# Nanobody mutants against an Amycolatopsis DUF1508 domain-containing protein

Target, the DUF1508 domain-containing protein from Amycolatopsis: MAAARFQIFRAESDRVLWRFLSANNRSIARSAEDFPDPGACMVSLKELIRVVDTASILTVRTGQGLWRWQLRAGSADLAVSGRQYQRRIRASDAGSAFQDLAGKVQDVADLRAVSFDRTGT

Starting nanobody (VHH), numbered sequentially along the chain: QVQLVESGGGLVQPGGSLRLSCVASGFTISTYGMNWFRQAPGKEREFVAGVSALGGRTYYADSVKGRFTVSRDDAKNTVYLQMNSLKPEDTGVYYCKRFDVLSDKFLWGQGTQVTVSS

In silico complex, binder last:
């Protein structure tokens, strides 16, 4: 049984991001920034883990009237929900759940990069 | 309208310095990581330097480490690239870039030409 975990992945050709996956591989969260390479992404991810417990969860209404959560430290957005929610409170609760899960992650050294095609097939 | 506008490019001799600016309008840069890319004729755009929103952490391509410094001034909505000890291989068009994860869209500036030539 896989645990909830961070994964570093290569999206389109000049982007590297991280995502946080549930035990059944659903995307819970992803990085709010993109990075030039896996090393830069790892540095940012370690900082996120250091501050995640004290960072703020904000909710944002999307252009389709749905909600996402964002994790913010100071003025910087660090993470965003991997999905959208019908209700603001559901997005808020999901963000708090991410903080709890991510706060328990101890070892980011084994994160993996996953490449995607440029078209996202 | 949302845009990035680069300036500060020009012709400079090897060993010289330039300071590029990237001014954002239509949004505030304070929540975004900001990046510089460059493109030489006939080549793909390549990453040069970036500055994160949190803590102002900086990232550099190996080819520019120790020579270039990226910084941000959120109060002026501006990102800078200080380029020292310039080499002919630094020649190219320099672009400022923002990624917005909520829309999955990149925003690119129009670019500013840097030419390092004897």
């Amino acid at each position: 049984m896989a645990a909830a975990r961070f994964q570093i992945f290569r999206a389109e050709s000049d982007r590297v991001l991280w995502r946080f996956l549930s035990a059944n591989n659903r995307s819970i969260a992803r990085s709010a920034e993109d990075f030039p390479d896996p090393g830069a992404c790892m540095v940012s991810l370690k900082e996120l883990i250091r501050v995640v417990d004290t960072a703020s969860i904000l909710t944002v209404r999307t252009g389709q009237g749905l909600w996402r959560w964002q994790l913010r430290a100071g003025s910087a957005d660090l993470a965003v929900s991997g999905r959208q929610y019908q209700r603001r409170i559901r997005a808020s609760d999901a963000g708090s759940a991410f903080q709890d899960l991510a706060g328990k992650v101890q070892d980011v050294a084994d994160l993996r990069a996953v490449s995607f095609d440029r078209t996202g097939t | 309208q949302v845009q990035l506008v680069e300036s500060g490019g020009g012709l400079v001799q090897p060993g010289g310095s330039l300071r590029l600016s990237c001014v954002a309008s239509g949004f505030t840069i304070s929540t975004y990581g900001m990046n510089w890319f460059r493109q030489a004729p006939g080549k793909e755009r390549e990453f040069v330097a970036g500055v994160s929103a949190l803590g102002g952490r900086t990232y550099y391509a190996d080819s520019v480490k120790g020579r270039f410094t990226v910084s941000r001034d959120d109060a002026k909505n501006t990102v800078y690239l200080q380029m020292n000890s310039l080499k002919p291989e630094d020649t190219g068009v320099y672009y400022c870039k923002r990624f917005d994860v909520l829309s999955d869209k990149f925003l690119w500036g129009q670019g500013t030409q840097v030419t390092v030539s004897s």

All structures and binding outcomes here were predicted by computer, not measured.

## 1. G33K/F106Y

The template, meaning the best design so far, was the starting nanobody. Its G33 in CDR1 made a backbone hydrogen bond to target E33, and its F106 in CDR3 lay against target R15. G33K/F106Y was predicted to impair binding severely and was dropped. The mutant could not be placed reliably on the target. Lysine might have complemented the glutamate's charge, but there may have been no room for it where the backbone approached so closely.

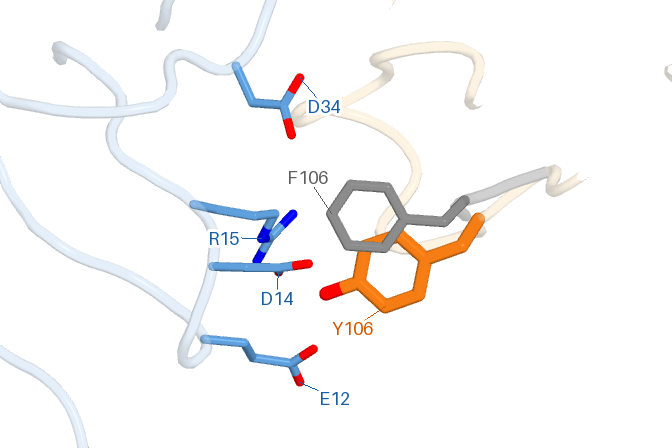
F106Y laid onto the template's pose near target R15 and D34, with the old side chain in gray, the new in orange and target residues in blue. In every panel, a dashed line is a polar contact in that particular model; the description keeps to bonds found in a majority of the models.

## 2. T31E/L102W

Binder T31 in CDR1 only brushed target R72, S75, A76 and D77, while L102 in CDR3 rested on target V60. The prediction for T31E/L102W was a large impairment of binding, so the template stayed. No trustworthy pose emerged. Glutamate could have been repelled by target D77, or tryptophan could have been too bulky beside V60.

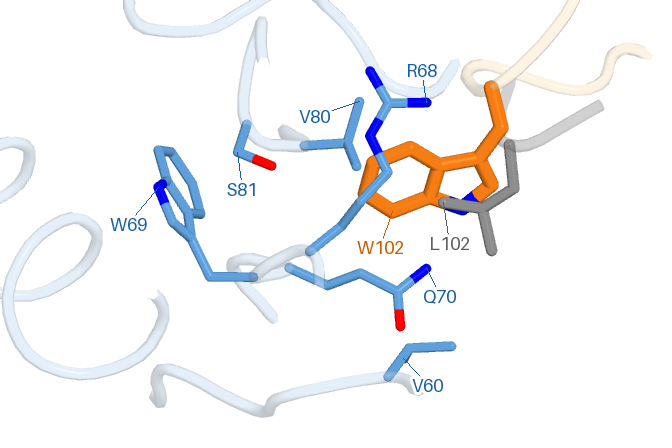
L102W superimposed on the template's pose, near target V60, R68, Q70 and V80.

## 3. S30N/G33A

Both mutations fell in CDR1, where S30 grazed target S75 and A76 and G33 hydrogen-bonded through its backbone to target E33. Together they were predicted to impair binding, and neither was kept. The binding mode became uncertain. As with lysine, even alanine's methyl group may have crowded position 33, although S30N could also have been responsible.

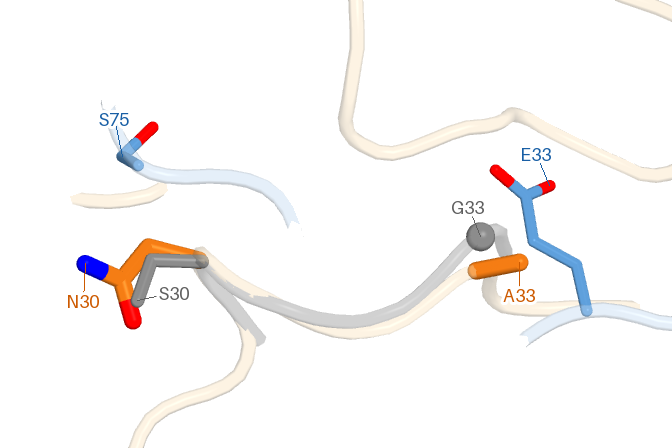
G33A and S30N with target E33 and S75.

## 4. Y59D/F106Y

In the template, Y59 of CDR2 covered target P36 and A40, and F106 leaned on target R15. Binding was predicted to be greatly impaired by Y59D/F106Y, which was discarded. Its position on the target was unresolved. Aspartate probably made a poor substitute for a ring on this nonpolar patch, but F106Y had now appeared in two unfavorable mutants and could not be cleared.

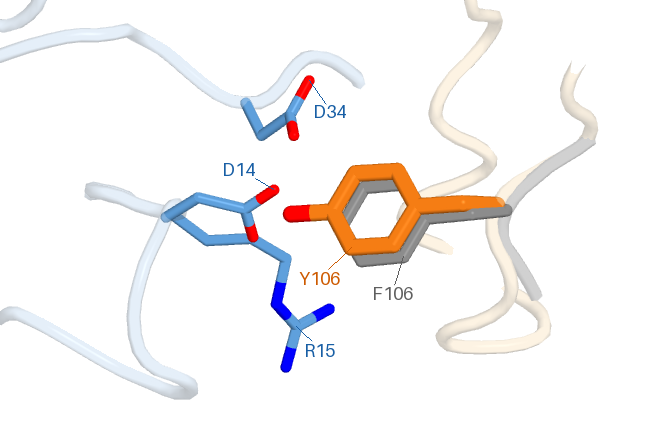
F106Y overlaid on the template's pose, beside target D14, R15 and D34.

## 5. A53S/L102F

Binder A53 in CDR2 touched target A76 and made a backbone hydrogen bond to target E33, while L102 contacted target V60. This pair was predicted to impair binding sharply and was set aside. No dependable complex was obtained. Serine may have put a hydroxyl where a methyl group fitted better, and phenylalanine, like tryptophan, may have been the wrong shape for position 102.

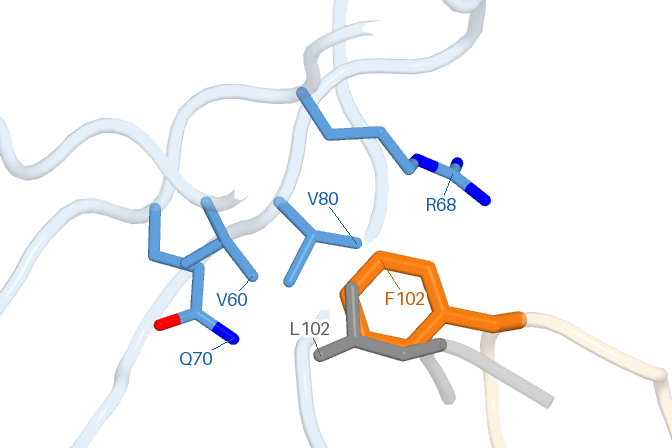
L102F with target V60, R68, Q70 and V80.

## 6. L54I/R57K

In CDR2, L54 nestled against target E47, A76 and L78, and R57 lay along target V43. The conservative pair L54I/R57K was predicted to impair binding, leaving the template unchanged. The mutant had no well-defined pose. Isoleucine branches closer to the backbone than leucine and lysine is shorter than arginine, so a change of shape may have mattered even with hydrophobicity and charge preserved.

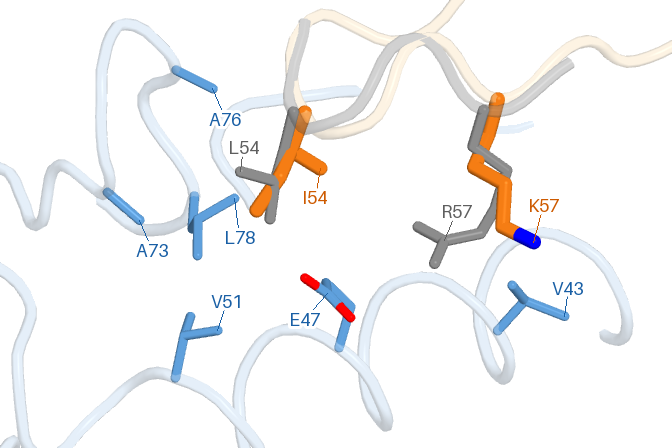
L54I and R57K near target V43, E47, A76 and L78.

## 7. S52N/F99K

Binder S52 in CDR2 made only slight contact with target E33, whereas F99 in CDR3 packed against target L17, E33 and D34. A severe impairment of binding was predicted for S52N/F99K, and it was not retained. It could not be positioned with confidence. Despite the nearby acidic residues, a flexible lysine probably could not replace the ring's flat surface. The effect of S52N alone was unknown.

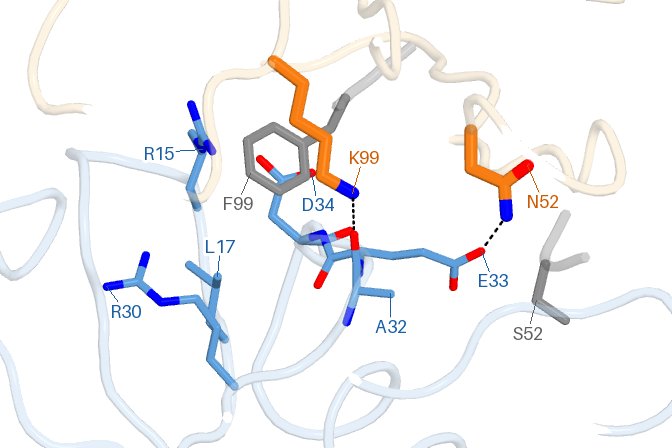
F99K and S52N with target R15, L17, E33 and D34.

## 8. T31V/Y59M

These mutations replaced binder T31, loosely adjacent to target R72 and S75 through D77, and Y59, which sat on target P36 and A40. The mutant was predicted to impair binding heavily, and the template was kept. No credible pose was found. Valine offered no side-chain hydrogen bonds to a largely polar patch, and methionine may have covered the proline less well than a ring.

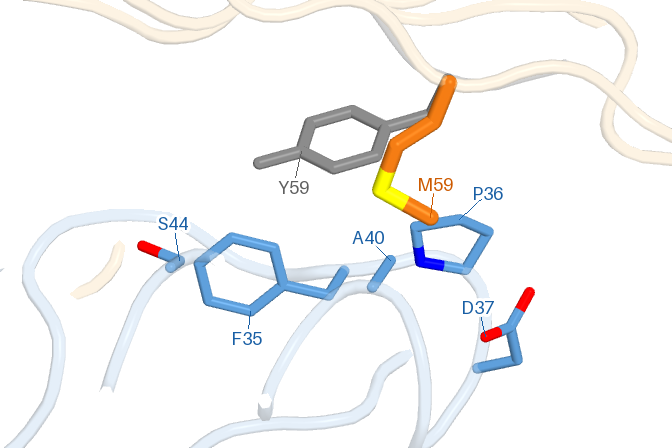
Y59M placed on the template's pose, near target F35, P36 and A40.

## 9. L54G/R57F

Binder L54 contacted target E47, A76 and L78, and nearby R57 contacted target V43. L54G/R57F was rejected after it was predicted to impair binding by a wide margin. The geometry of the complex was uncertain. Glycine removed the leucine side chain entirely and may have loosened CDR2, a loss that phenylalanine at 57 evidently did not offset.

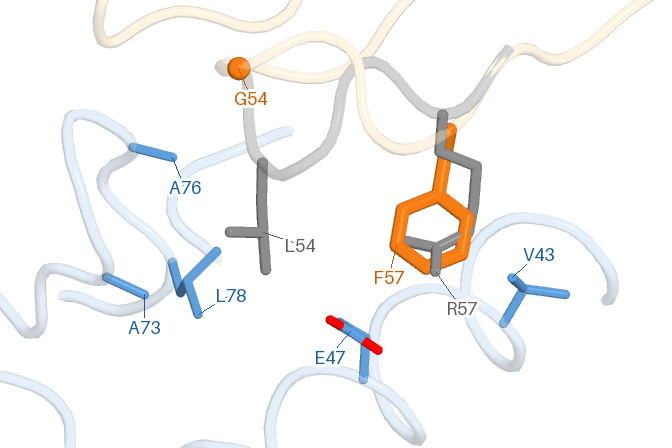
L54G and R57F laid onto the template's pose, with target V43, E47, A76 and L78.

## 10. A53V/D104S

The template's A53 sat against target A76 with its backbone bonded to target E33, and D104 in CDR3 formed a salt bridge with target R30. A53V/D104S was predicted to impair binding and went no further. There was no reliable structure to inspect. Serine could not preserve the charge pair, and valine may have crowded a spot suited to alanine.

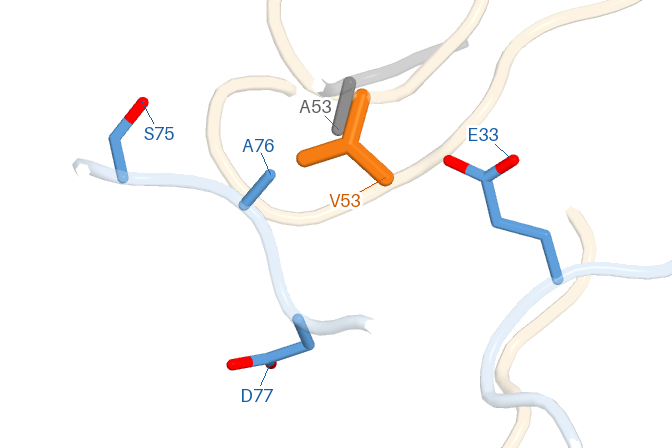
A53V superimposed on the template's pose, beside target E33 and A76.

## 11. I29F/T31N

In CDR1, I29 had no consistent contact with the target, and T31 only skimmed target R72, S75, A76 and D77. I29F/T31N was predicted to improve binding greatly and became the template.

N31 hydrogen-bonded to the target's R72 and to the backbone of its S75. It also packed against target D77, and the two residues shared a backbone-to-backbone hydrogen bond. A neutral amide that both donates and accepts hydrogen bonds probably suited this mixed-charge patch better than glutamate or valine. F29 made no lasting target contact but may have shaped the loop, so the gain could not be assigned to either mutation alone.

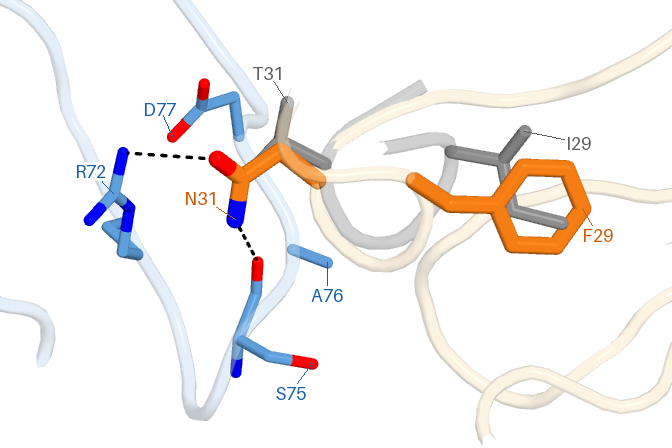
T31N and I29F with target R72, S75, A76 and D77.

## 12. N35K/F99Y

In the new template, N35 of CDR1 lightly touched target D34, and F99 packed against target R15, L17, E33 and D34. The pair was predicted to impair binding drastically and was not carried forward. No convincing pose remained. Lysine may have been too long for position 35, particularly with binder K97 already paired with target D34, and tyrosine's hydroxyl may have disturbed the packing at 99.

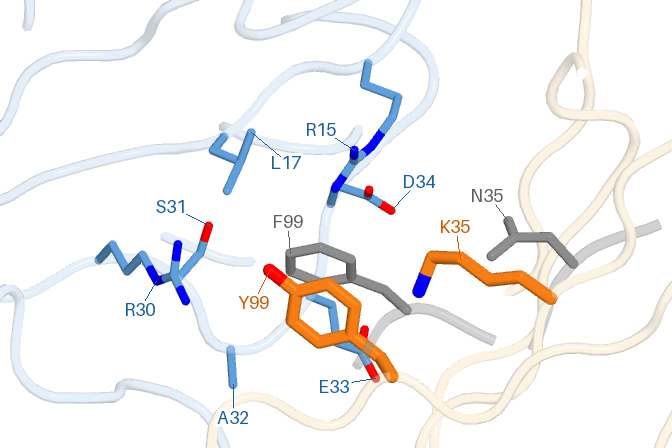
F99Y and N35K among target R15, L17, R30, E33 and D34.

## 13. S52Y/V101W

Binder S52 had only marginal contact with target E33. V101 in CDR3 packed against target A32 and V80 and made a backbone hydrogen bond to target R30. S52Y/V101W was predicted to improve binding, and both mutations joined I29F/T31N in the template.

Y52 lay against target F35, A40, V43 and S44 and hydrogen-bonded to the A40 backbone. W101 kept the valine's contacts and also reached target V60, R68 and Q70. Elsewhere, binder S30 gained hydrogen bonds to target S75, while binder R57 lost contact with target V43. Both rings probably covered surface that the smaller side chains had left open, though their separate contributions were not established.

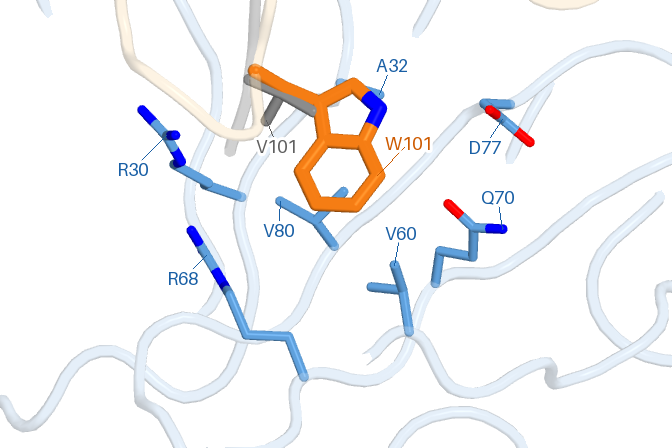
V101W with target R30, A32, V60, R68, Q70 and V80.

## 14. Y59H/F99Y

Binder Y59 still rested on target P36 and A40, and F99 now contacted target R15, A32, E33 and D34. Binding was predicted to be impaired by Y59H/F99Y, so the template stood.

H59 kept the packing and added a hydrogen bond to target D37. Y99 hydrogen-bonded to target R30 but no longer packed against R15. The contacts did not clearly explain the result. The new hydrogen bonds may not have repaid the cost of stripping water from polar groups.

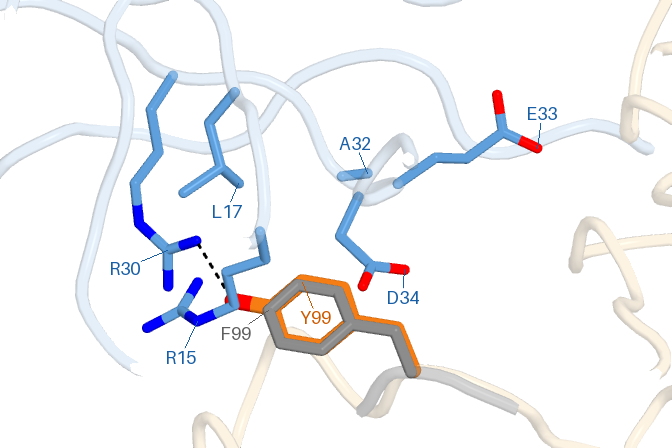
F99Y with target R15, R30, A32, E33 and D34.

## 15. Y32V/W101V

Y32 in CDR1 just reached target E33. Binder W101 spanned target A32, V60, R68, Q70 and V80, with its backbone bonded to target R30. This mutant was predicted to impair binding and was dropped.

V101 packed only against target V60, and binder V32 grazed target A32 and D77. Binder D104 gained a salt bridge to target R68 and F106 met target E33, but binder S30 and N31 lost their hydrogen bonds to target S75 and R72, respectively. Removing two rings probably let the binder shift, weakening contacts in both loops.

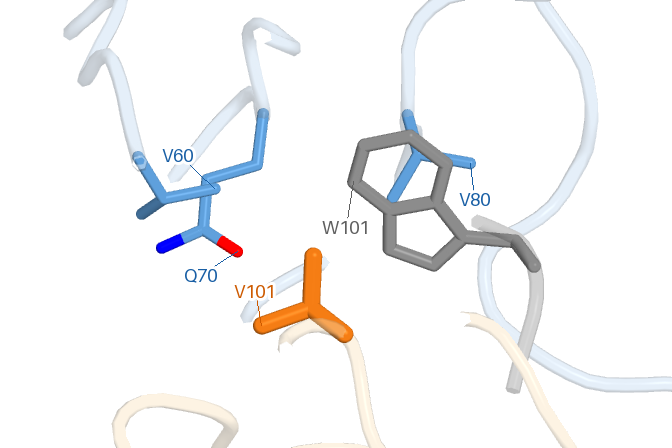
W101V near target V60, Q70 and V80, with the template laid onto the mutant's pose.

## 16. S30N/L102S

The template's S30 was hydrogen-bonded to target S75, while its L102 now only brushed target T62 and R68. For S30N/L102S, the prediction was strongly impaired binding, and neither mutation was adopted.

N30 stayed loosely near target S75 and A76 without the hydrogen bonds, and S102 had no persistent target contact. Binder Y52 also stopped packing against target A40. Asparagine may have been too long to reproduce serine's geometry, and leucine may have supported CDR3 despite its slight contact with the target.

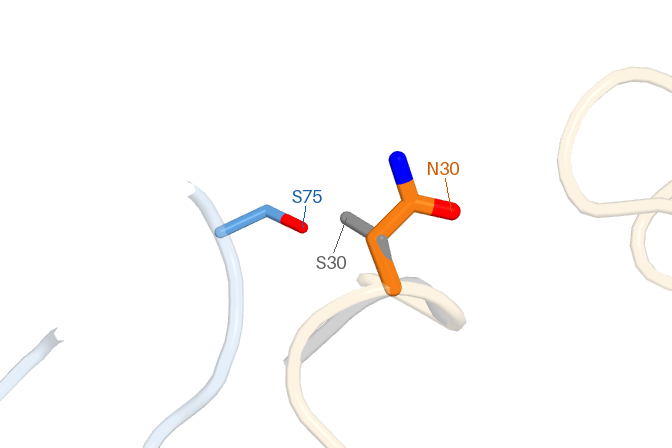
S30N beside target S75.

## 17. W101V/D104F

In CDR3, W101 covered target A32, V60, R68, Q70 and V80, and D104 formed salt bridges with target R15 and R30. W101V/D104F was predicted to impair binding profoundly, and the template was retained. The mutant could not be placed with any certainty. It gave up both a broad packing surface and the charge opposite the arginines, probably leaving CDR3 poorly anchored.

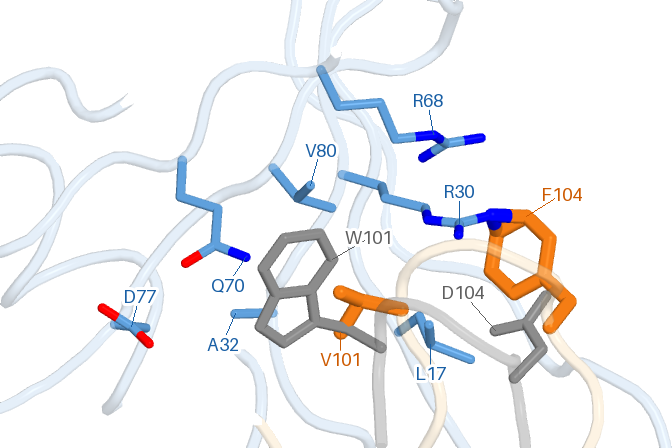
W101V and D104F near target R30, A32, R68, Q70 and V80.

## 18. Y32V/L54S

Binder Y32 made glancing contact with target E33, and L54 sat among target E47, V51, A73, A76 and L78. A large impairment of binding was predicted, and the mutant was discarded.

S54 only skimmed target E47, A76 and L78, while binder V32 packed against target A32 and E33. Binder N35, F37 and Y52 picked up contacts with target R15, but hydrogen bonds from S30 to target S75 and from Y52 to target A40 disappeared. Serine probably left the largely hydrophobic pocket underfilled, and either mutation could have altered how the binder sat.

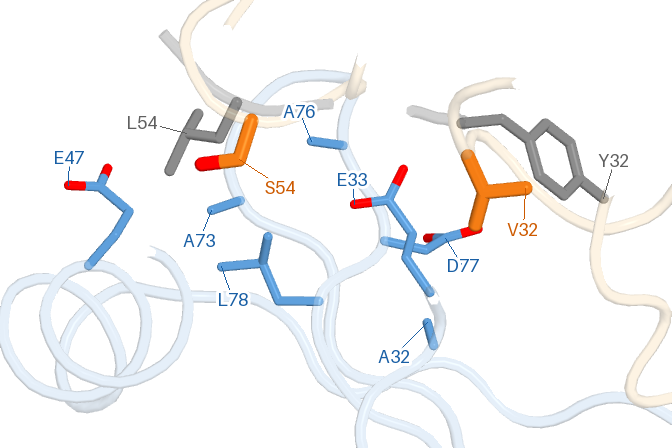
L54S and Y32V with target A32, E33, E47, A76 and L78.

## 19. A53L/L102P

Binder A53 contacted target A76 and bonded through its backbone to target E33, while L102 lightly touched target T62 and R68. A53L/L102P was predicted to impair binding severely, so the template did not change.

L53 kept alanine's contacts and added packing on target E33, and P102 made a backbone hydrogen bond to target R68. Binder N35 and F37 reached target R15, and R57 regained target V43. However, binder Y52 lost its hold on target A40, and S30 lost a hydrogen bond to target S75. Leucine may have pushed CDR2 out of place, or proline may have reshaped CDR3.

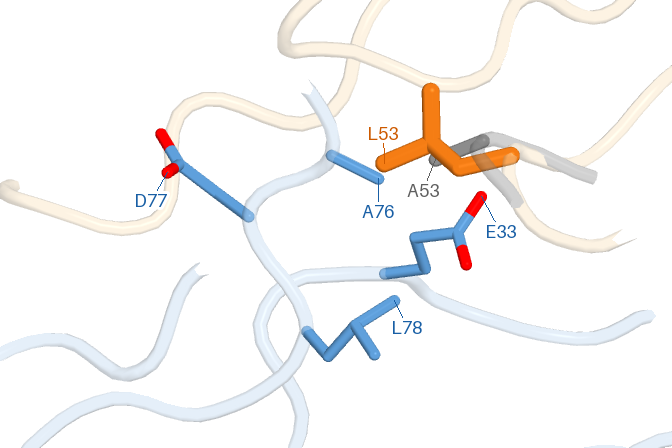
A53L with target E33, A76, D77 and L78.

## The best design and what the target favored

The best design was mutant 13, carrying I29F/T31N/S52Y/V101W. It was predicted to bind far better than the starting nanobody, with a confidently modelled interface.

Final sequence: QVQLVESGGGLVQPGGSLRLSCVASGFTFSNYGMNWFRQAPGKEREFVAGVYALGGRTYYADSVKGRFTVSRDDAKNTVYLQMNSLKPEDTGVYYCKRFDWLSDKFLWGQGTQVTVSS

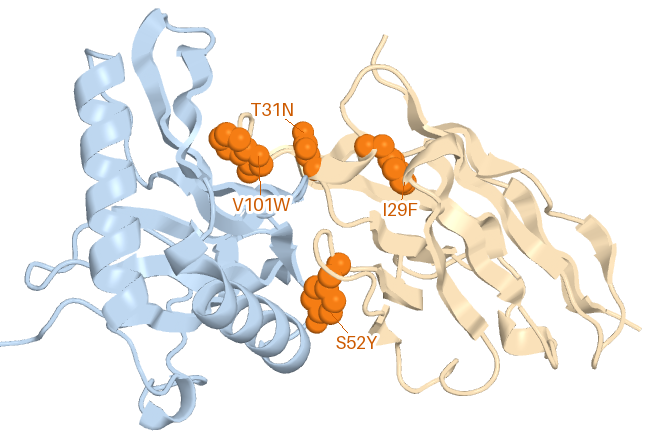
The whole final complex, with the target in pale blue, the binder in pale orange and the side chains that differ from the start as orange spheres.

Because mutations came in pairs, preferences at single positions remain inferences. In CDR1, the predictions favored small hydrogen-bonding side chains, S30 and N31, facing target R72, S75 and D77, with F29 alongside. Binder G33 and A53 both bonded to target E33 through their backbones, and every mutant with a larger residue at either position fared worse.

In CDR2 and the adjoining framework, the predictions favored rings and hydrophobic packing: Y52 against target F35, A40, V43 and S44, Y59 and F47 over target P36, and L54 in the pocket around target V51, A76 and L78. In CDR3, they favored W101 across target V60, R68, Q70 and V80, and F99 and F106 beside target R15 and D34. Complementary charges completed the interface, with binder K97 opposite target D34 and binder D104 opposite target R15 and R30.

The predictions argued against shrinking binder L54 or W101, removing the charge at 104, and replacing Y59, F99 or L102. New contacts alone were not enough: both improvements in predicted binding came from mutants that filled underused positions while preserving the main existing anchors.